A minibinder for a resolvase-like protein from Amycolatopsis

Our target is a resolvase-like protein from Amycolatopsis, or possibly one domain of it: MADNSYPDLCDLRDRLATLPLPKLAASKPPAVYGYVRTAVFDMAYADGCTDLLRDWSQREGWRLGGVFRDLGVLGSVLERPGFTGLLDVLRLPDSTAALVLTNRHLSDSNSVAAHLTQTIRRTGATLRVLADVIEANGVCEP

We start from this 85-residue minibinder: MIRIDRDANGNISRIIFGNKNYEDFDDDEYFEDDEDLFATAMAALAAAYPDDEDRRAAFLRFLLRALYRLDFDGSAVVLDIFPDQ

Backbone model:
């Protein structure tokens, strides 16, 4: 079923466009790496996720070194080949952060998402979640 | 089982592993020989990251793990590549 509109991605893209542009020093930009996970194999949706991660990195002035995707993988699964690849690059000395659009890319389970977040942090990198950044900038009153 | 997509300039833009539904894509660049895939991936990584040997090594390690994973039933793993140039 081809969707010519993914409402959650469209919403995130619209809200990304409203974020203030950062002022960057004339220093080498930090390296970041994206991660995408979908429960259903949907390449068009995953392409949209990668495009949004790329746009976010460009707006922030980060150097996006790559995006790893695990497609057709349930959020309850802890052993993921794309996530393992992400961890390998996060151990690199110029890496600063992993990027996801929402915490659902880690898991729909809060406990699994927290576990995977800690795994990312053990590499020395931070986790940056676009949906959380948008909430923090928009005053978090639902 | 393994497919490489290229951008309009012929540079590798992503590498896709698994999922036998690759037939839904009109890209004919499928690799049946591990040596050809590995050689192509090494050349692409050298072109994309000429001064970042550690990142090339990390990506190659990922590619080797993905090649020997036999349980891609119904799933896929993708690496999107963004050259530093």
């Amino acid at each position: 079923m081809a969707d010519n509109s993914y409402p959650d991605l469209c919403d995130l893209r619209d809200r990304l466009a409203t974020l203030p542009l950062p002022k960057l020093a004339a220093s080498k930009p930090p390296a970041v790496y994206g991660y995408v996970r979908t429960a259903v194999f949907d390449m068009a949706y995953a392409d949209g996720c990668t495009d949004l991660l790329r746009d976010w990195s460009q707006r922030e002035g980060w150097r996006l070194g790559g995006v790893f995707r695990d497609l057709g993988v349930l959020g309850s699964v802890l052993e993921r080949p794309g996530f393992t690849g992400l961890l390998d690059v996060l151990r690199l000395p110029d890496s600063t952060a992993a990027l996801v659009l929402t915490n659902r890319h880690l898991s729909d389970s809060n406990s699994v998402a927290a576990h995977l977040t800690q795994t990312i942090r053990r590499t020395g990198a931070t986790l940056r979640v676009l949906a959380d950044v948008i909430e923090a900038n928009g005053v978090c009153e639902p | 089982m393994i497919r490489i997509d290229r951008d309009a300039n012929g540079n590798i833009s992503r590498i896709i592993f698994g999922n036998k539904n690759y037939e839904d894509f009109d890209d004919d660049e499928y690799f049946e020989d591990d040596e050809d895939l590995f050689a192509t991936a090494m050349a692409a990584l050298a072109a994309a990251y000429p001064d970042d040997e550690d990142r090339r090594a990390a990506f190659l390690r990922f590619l080797l793990r993905a090649l020997y994973r036999l349980d891609f039933d119904g799933s896929a793993v993708v690496l999107d590549i963004f050259p530093d140039q």

The site centers on an exposed strand of the target, from Gly66 to Leu71. The binder lays its third strand alongside, making backbone hydrogen bonds. On one side, the binder's second helix covers the target's Tyr33, Phe68 and Val89. On the other, its second strand meets the target's Met43 and Asp47.

Every structure and every change in binding here is computed, and none has been checked by experiment. Swaps are always in the binder, and each variant is compared with the reference, the best design so far.

1. We begin with R14Q/N19D/F82R. The binder's Arg14 forms a salt bridge with target Asp47, Asn19 rests on target Phe41, and Phe82 lies against target Arg54, Leu64, Gly66 and Val67. Judged against the reference, this variant's predicted hold is looser. Gln14 hydrogen-bonds to Asp47, while Asp19 loses contact. Arg82 pairs with target Asp51 but sits near the like-charged Arg54, and the binder's Asp80 loses its hydrogen bond to target Thr50. Trading a well-packed ring for a charge may be costly, though the three swaps cannot be separated.

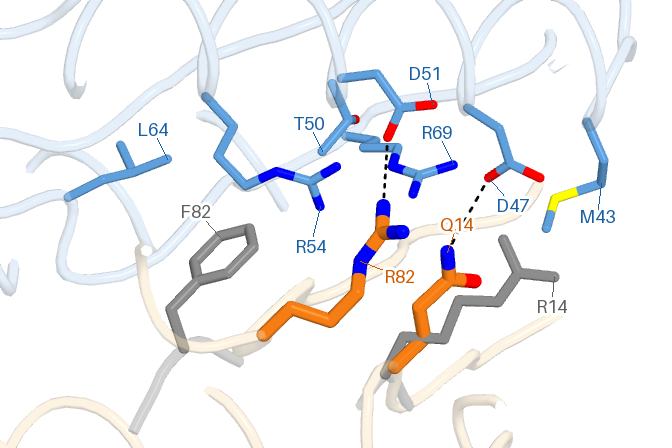
F82R and R14Q near target Asp47, Asp51 and Arg54, with old side chains in gray, new ones in orange and target residues in blue. Throughout, dashed lines are the polar contacts of just the one model drawn; the text counts only contacts that most of the models share.

2. Next is F59L/R65M/D80E. On the binder's second helix, Phe59 touches target Tyr33, Phe68 and Val89, and Arg65 pairs with target Asp88. Its strand residue Asp80 bonds to target Thr50, Val67 and Arg69. Following these swaps, the binder is predicted to bind more weakly. Leu59 no longer reaches Tyr33, and Met65 gives up the salt bridge. Glu80 loses the Thr50 hydrogen bond and approaches the negative charge of target Asp47, so its extra length is one plausible cause.

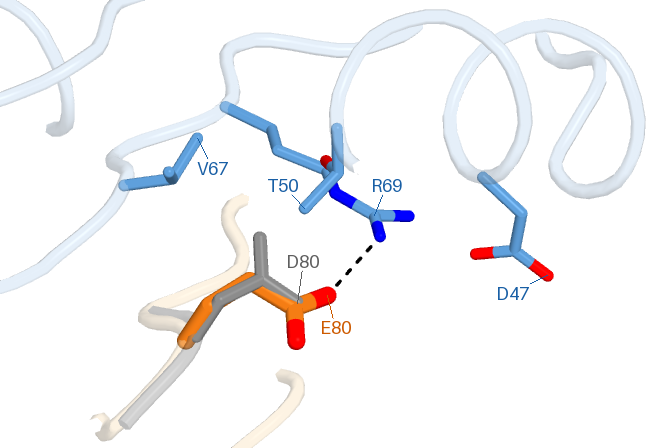
D80E among target Asp47, Thr50, Val67 and Arg69.

3. In R14F/A76Y/L79Y, the swaps replace the binder's partner for target Asp47, an alanine against target Phe41, and a leucine against target Phe68. The modeled complex suggests that they loosen binding. Both tyrosines keep the old contacts without adding any, Phe14 finds no steady partner, and the binder's Ile16 leaves target Met43. The added bulk may sit poorly along the paired strands.

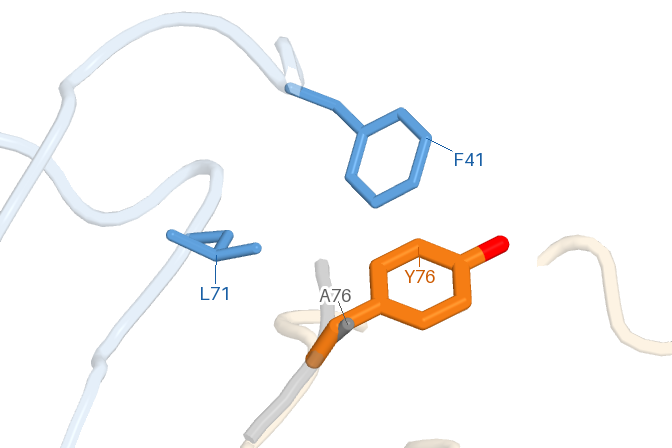
A76Y beside target Phe41 and Leu71.

4. Now consider F62L/L79F/D84V. The binder's Phe62 and Leu79 both lean on target Phe68, and its Asp84 pairs with target Arg63. Against the reference, the computed hold is looser. Leu62 and Phe79 retain their partners, while Val84 loses the salt bridge. The contacts give no clear explanation, although the fit around Phe68 may have suffered.

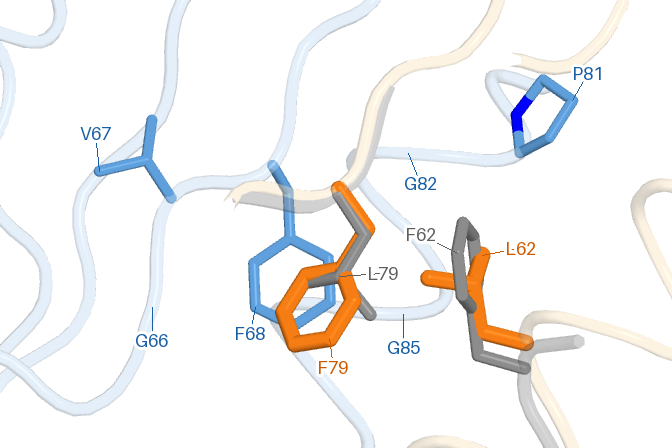
F62L and L79F around target Phe68 and Gly85.

5. R14Q/V78I/L79W changes the arginine facing target Asp47 and two neighbors in the binder's third strand: Val78, on target Arg69, and Leu79, on target Phe68. After these swaps, predicted binding is far weaker. The binder has no reliable placement, so we cannot read new contacts. Tryptophan may be too large to fit beside Phe68, since every variant with a ring at position 79 fares worse, but always alongside other swaps.

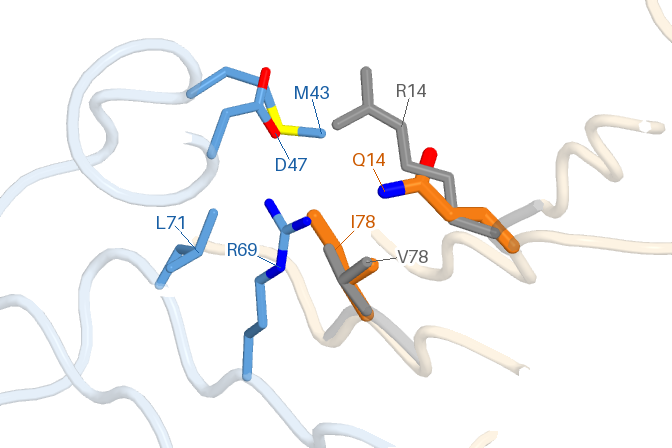
V78I and R14Q with target Met43, Asp47, Arg69 and Leu71.

6. F25L alters a binder loop residue that has no lasting contact with the target. The model suggests that binding is essentially unchanged. Leu25 makes no contact either, so the ring seems to contribute little to the interface. Our reference is still the starting design.

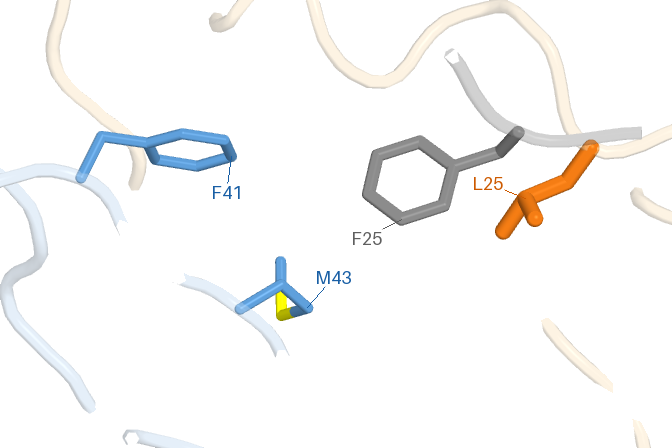
F25L with target Phe41 and Met43.

7. A66N sits in the binder's second helix, where the alanine has no steady partner on the target. Judged against the reference, the predicted hold is firmer. Asn66 only grazes target Pro81. A longer side chain may help fill the edge of the interface, but so faint a contact hardly explains the gain. We carry A66N forward in the new reference.

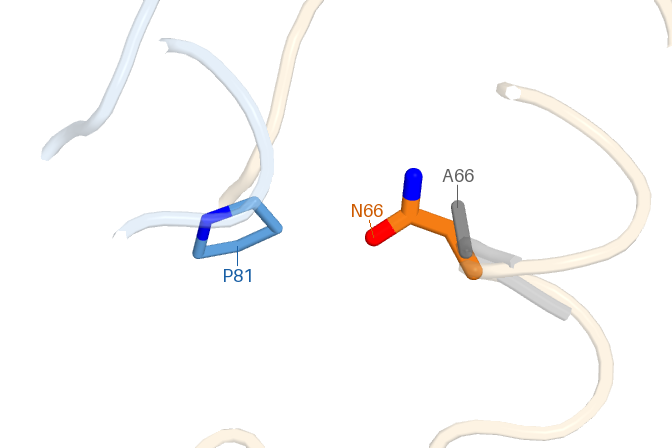
A66N near target Pro81.

8. R56V replaces an arginine on the same binder helix, again without regular target contact. Following this swap, the binder is expected to bind about as strongly as before. Val56 also stays clear of the target, which probably explains why losing the charge matters little. The reference stands.

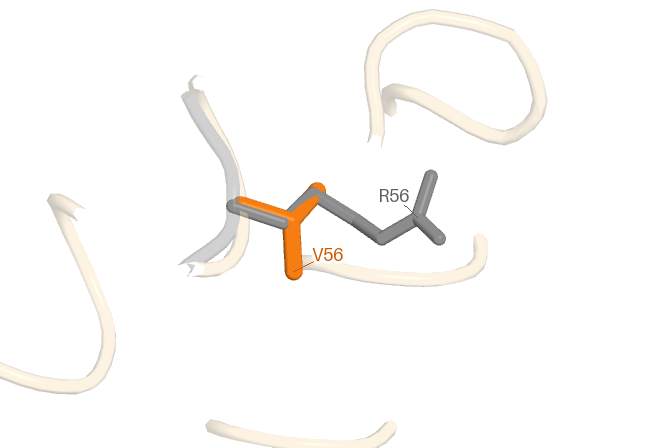
R56V, with no target residue close enough to be drawn.

9. With N19Y/F62M/F82V, we revisit the binder residues resting on target Phe41, on Phe68, and on the patch around Leu64. The modeled complex suggests no real change in binding. Tyr19 leaves Phe41, Met62 still meets Phe68, and Val82 keeps Leu64 and Gly66 while losing Arg54 and Val67. The binder's Phe59 also slips off target Tyr33. Nonpolar replacements appear tolerable at 62 and 82, at least in this combination, but we keep the reference.

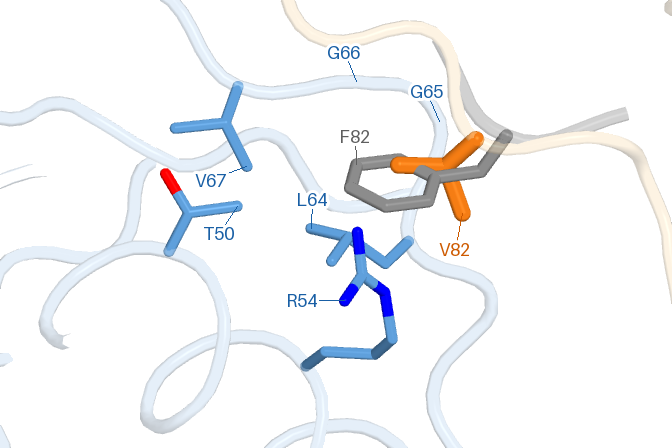
F82V beside target Arg54, Leu64, Gly66 and Val67.

10. N19M changes only the binder loop residue that rests on target Phe41. The computed hold is neither firmer nor looser than that of the reference. Met19 does not settle against the ring, so the original contact seems dispensable.

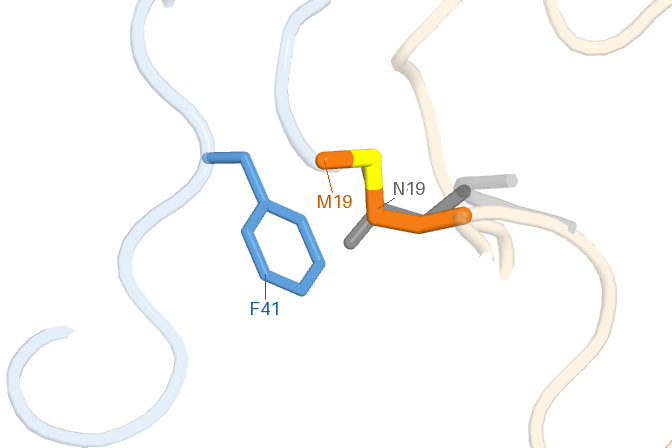
N19M near target Phe41.

11. N19D/A57R/A58V combines that loop position with two alanines in the binder's second helix. Ala57 has no target partner, and Ala58 brushes target Val89 and Leu92. Following these swaps, predicted binding is about as strong as before. Val58 nestles against target Asp88, Val89 and Leu92, while Asp19 and Arg57 make no steady contact. The binder loses its Phe59 contact with target Tyr33 and its Asp84 bridge to target Arg63. Gains and losses may cancel, and none of these swaps is kept.

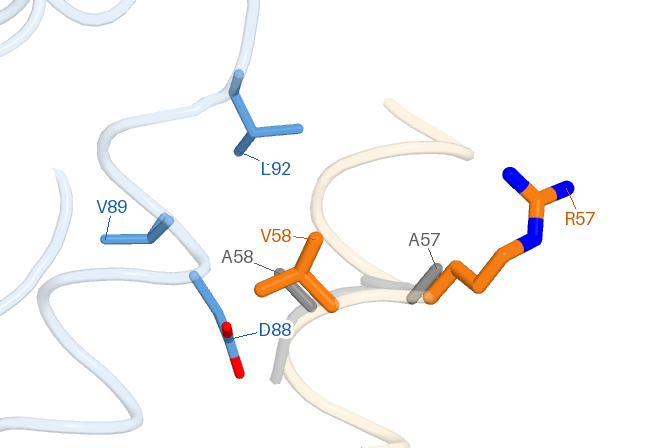
A58V and A57R with target Asp88, Val89 and Leu92.

12. I16M lies in the binder's second strand, where isoleucine touches target Met43. The model suggests that this leaves binding much the same. Met16 reaches both Met43 and target Phe41, but the binder's Asn19 lets go of Phe41. One contact seems simply to replace another.

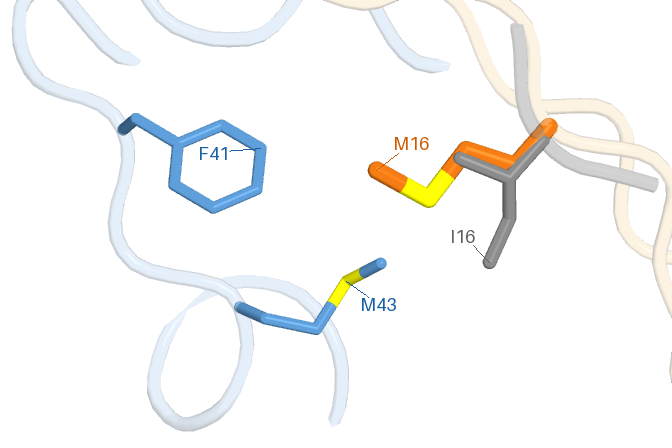
I16M against target Phe41 and Met43.

13. Here is R14Q on its own. The binder's Arg14 pairs with target Asp47 but also lies near the positive charge of target Arg69. Judged against the reference, the predicted hold is neither firmer nor looser. Gln14 only skims target Met43, Asp47 and Arg69. Perhaps attraction and repulsion were roughly balanced. This suggests that the other swaps drove the losses in variants 1 and 5, although those had a different reference.

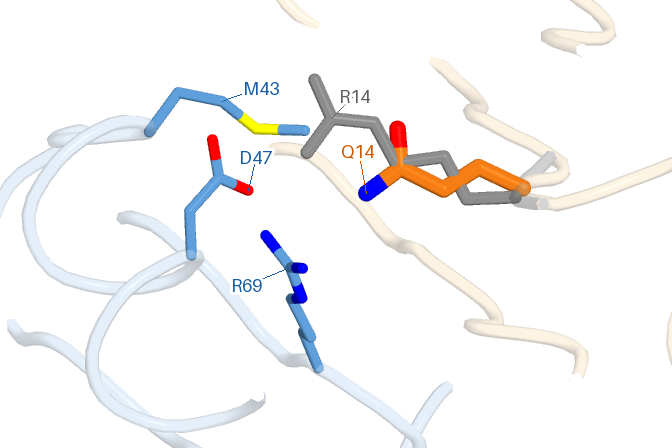
R14Q near target Met43, Asp47 and Arg69.

14. R14Q/D80P/F82E takes that swap together with two others. The binder's Asp80 bonds to target Thr50 and Arg69 and to the backbone of Val67, while Phe82 covers the patch around target Leu64. With these swaps, the binder is predicted to bind far more weakly. The whole pose shifts: Pro80 moves onto target Leu64 and Gly66, Glu82 hardly meets Leu64, and the binder's Ala76 loses its backbone bond to target Leu71. Proline has no backbone NH to donate and probably disrupts the strand pairing, while a charge at 82 may add to the damage.

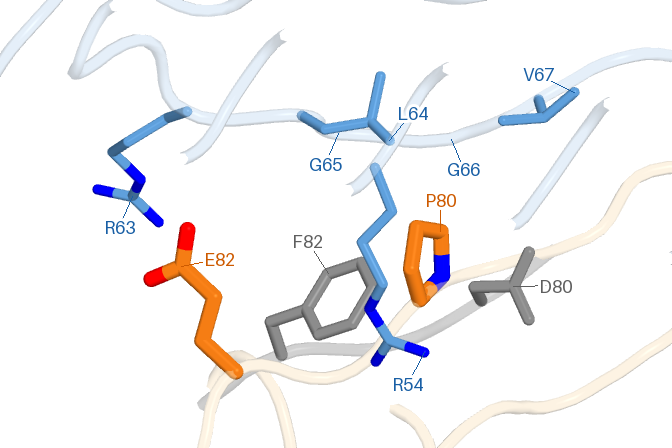
D80P and F82E near target Leu64, Gly66 and Val67, with the old binder laid onto the new pose.

15. R65H replaces the binder arginine that lies on target Thr84 and pairs with target Asp88. The modeled complex suggests little change in binding. His65 keeps neither contact, and the binder's Asp84 also parts from target Arg63. These salt bridges apparently add little, perhaps because water competes for them. Arg65 stays in the reference.

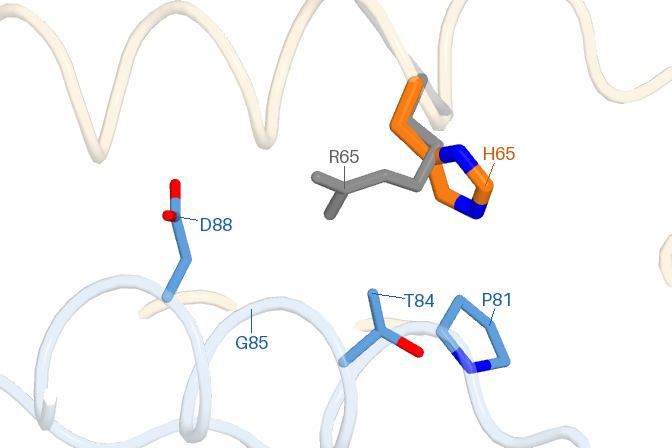
R65H near target Thr84 and Asp88.

16. In A44L/D73P/V78I, the binder's Ala44, in its first helix, and Asp73, in a loop, have no steady target contacts. Its Val78 lies on target Arg69 and shares backbone bonding with it. Against the reference, the computed hold is firmer. Pro73 settles on target Pro81, Ile78 extends to target Met43 while keeping Arg69, and the binder's Ser75 gains a backbone bond to target Leu71. Leu44 remains off the interface. Proline may steady the loop leading into the strand as isoleucine adds nonpolar contact, but no swap earns the credit alone. All three go forward, and the return of V78I strengthens our suspicion of the tryptophan in variant 5.

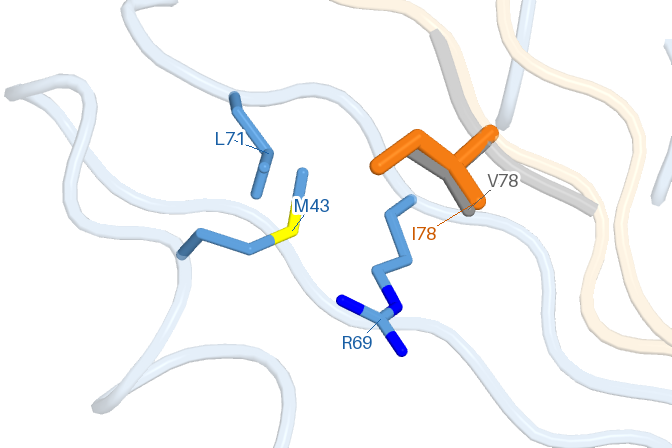
V78I with target Met43, Arg69 and Leu71.

17. F62Y adds a hydroxyl to the binder ring that rests on target Phe68. Following this swap, predicted binding is weaker. Tyr62 still meets Phe68 and gains no hydrogen bond to the target. Since methionine is tolerated here in variant 9, the likely problem is a bulkier, polar tip in a snug nonpolar spot. We keep Phe62.

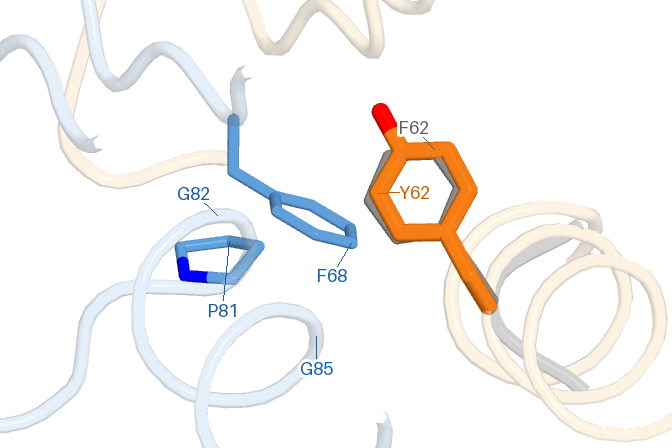
F62Y beside target Phe68, Pro81, Gly82 and Gly85.

The best design is therefore variant 16, which carries A44L/A66N/D73P/V78I. It is predicted to bind far better than the starting design, with a confidently modeled interface.

Its sequence is: MIRIDRDANGNISRIIFGNKNYEDFDDDEYFEDDEDLFATAMALLAAAYPDDEDRRAAFLRFLLRNLYRLDFPGSAVILDIFPDQ

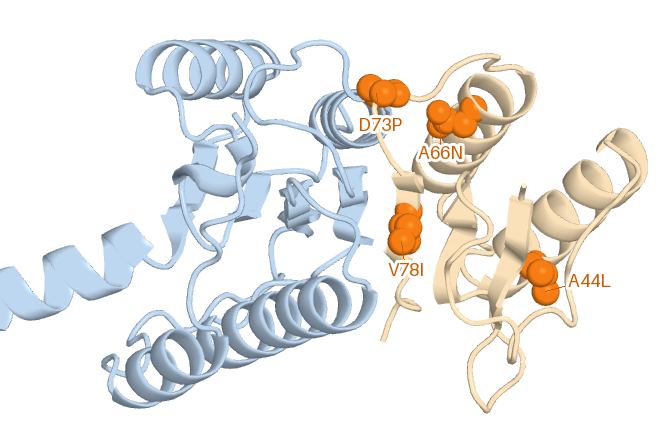
The whole final complex, with the target in pale blue, the binder in pale orange and the side chains that differ from the start as orange spheres.

So what does this target want? Above all, the predictions favor an intact binder strand paired with the backbone of target Val67, Arg69 and Leu71. Along that strand, they favor isoleucine at 78, reaching target Met43, leucine at 79, against target Phe68, and aspartate at 80, short enough to engage target Thr50 and Arg69 while staying clear of Asp47.

Around the strand, they favor nonpolar cover: the binder's Phe59 and Phe62 over the target's Val89 and Phe68, and a hydrophobic residue at 82 against target Leu64. Near target Pro81, they favor asparagine at binder position 66 and, as part of a combination, proline at 73. Binder positions 14, 19, 25, 56 and 65 look more forgiving.

The modeled results argue against tyrosine at binder position 62. On the evidence of combined swaps only, they also argue against aromatic rings at 79, glutamate or proline at 80, and a charge at 82.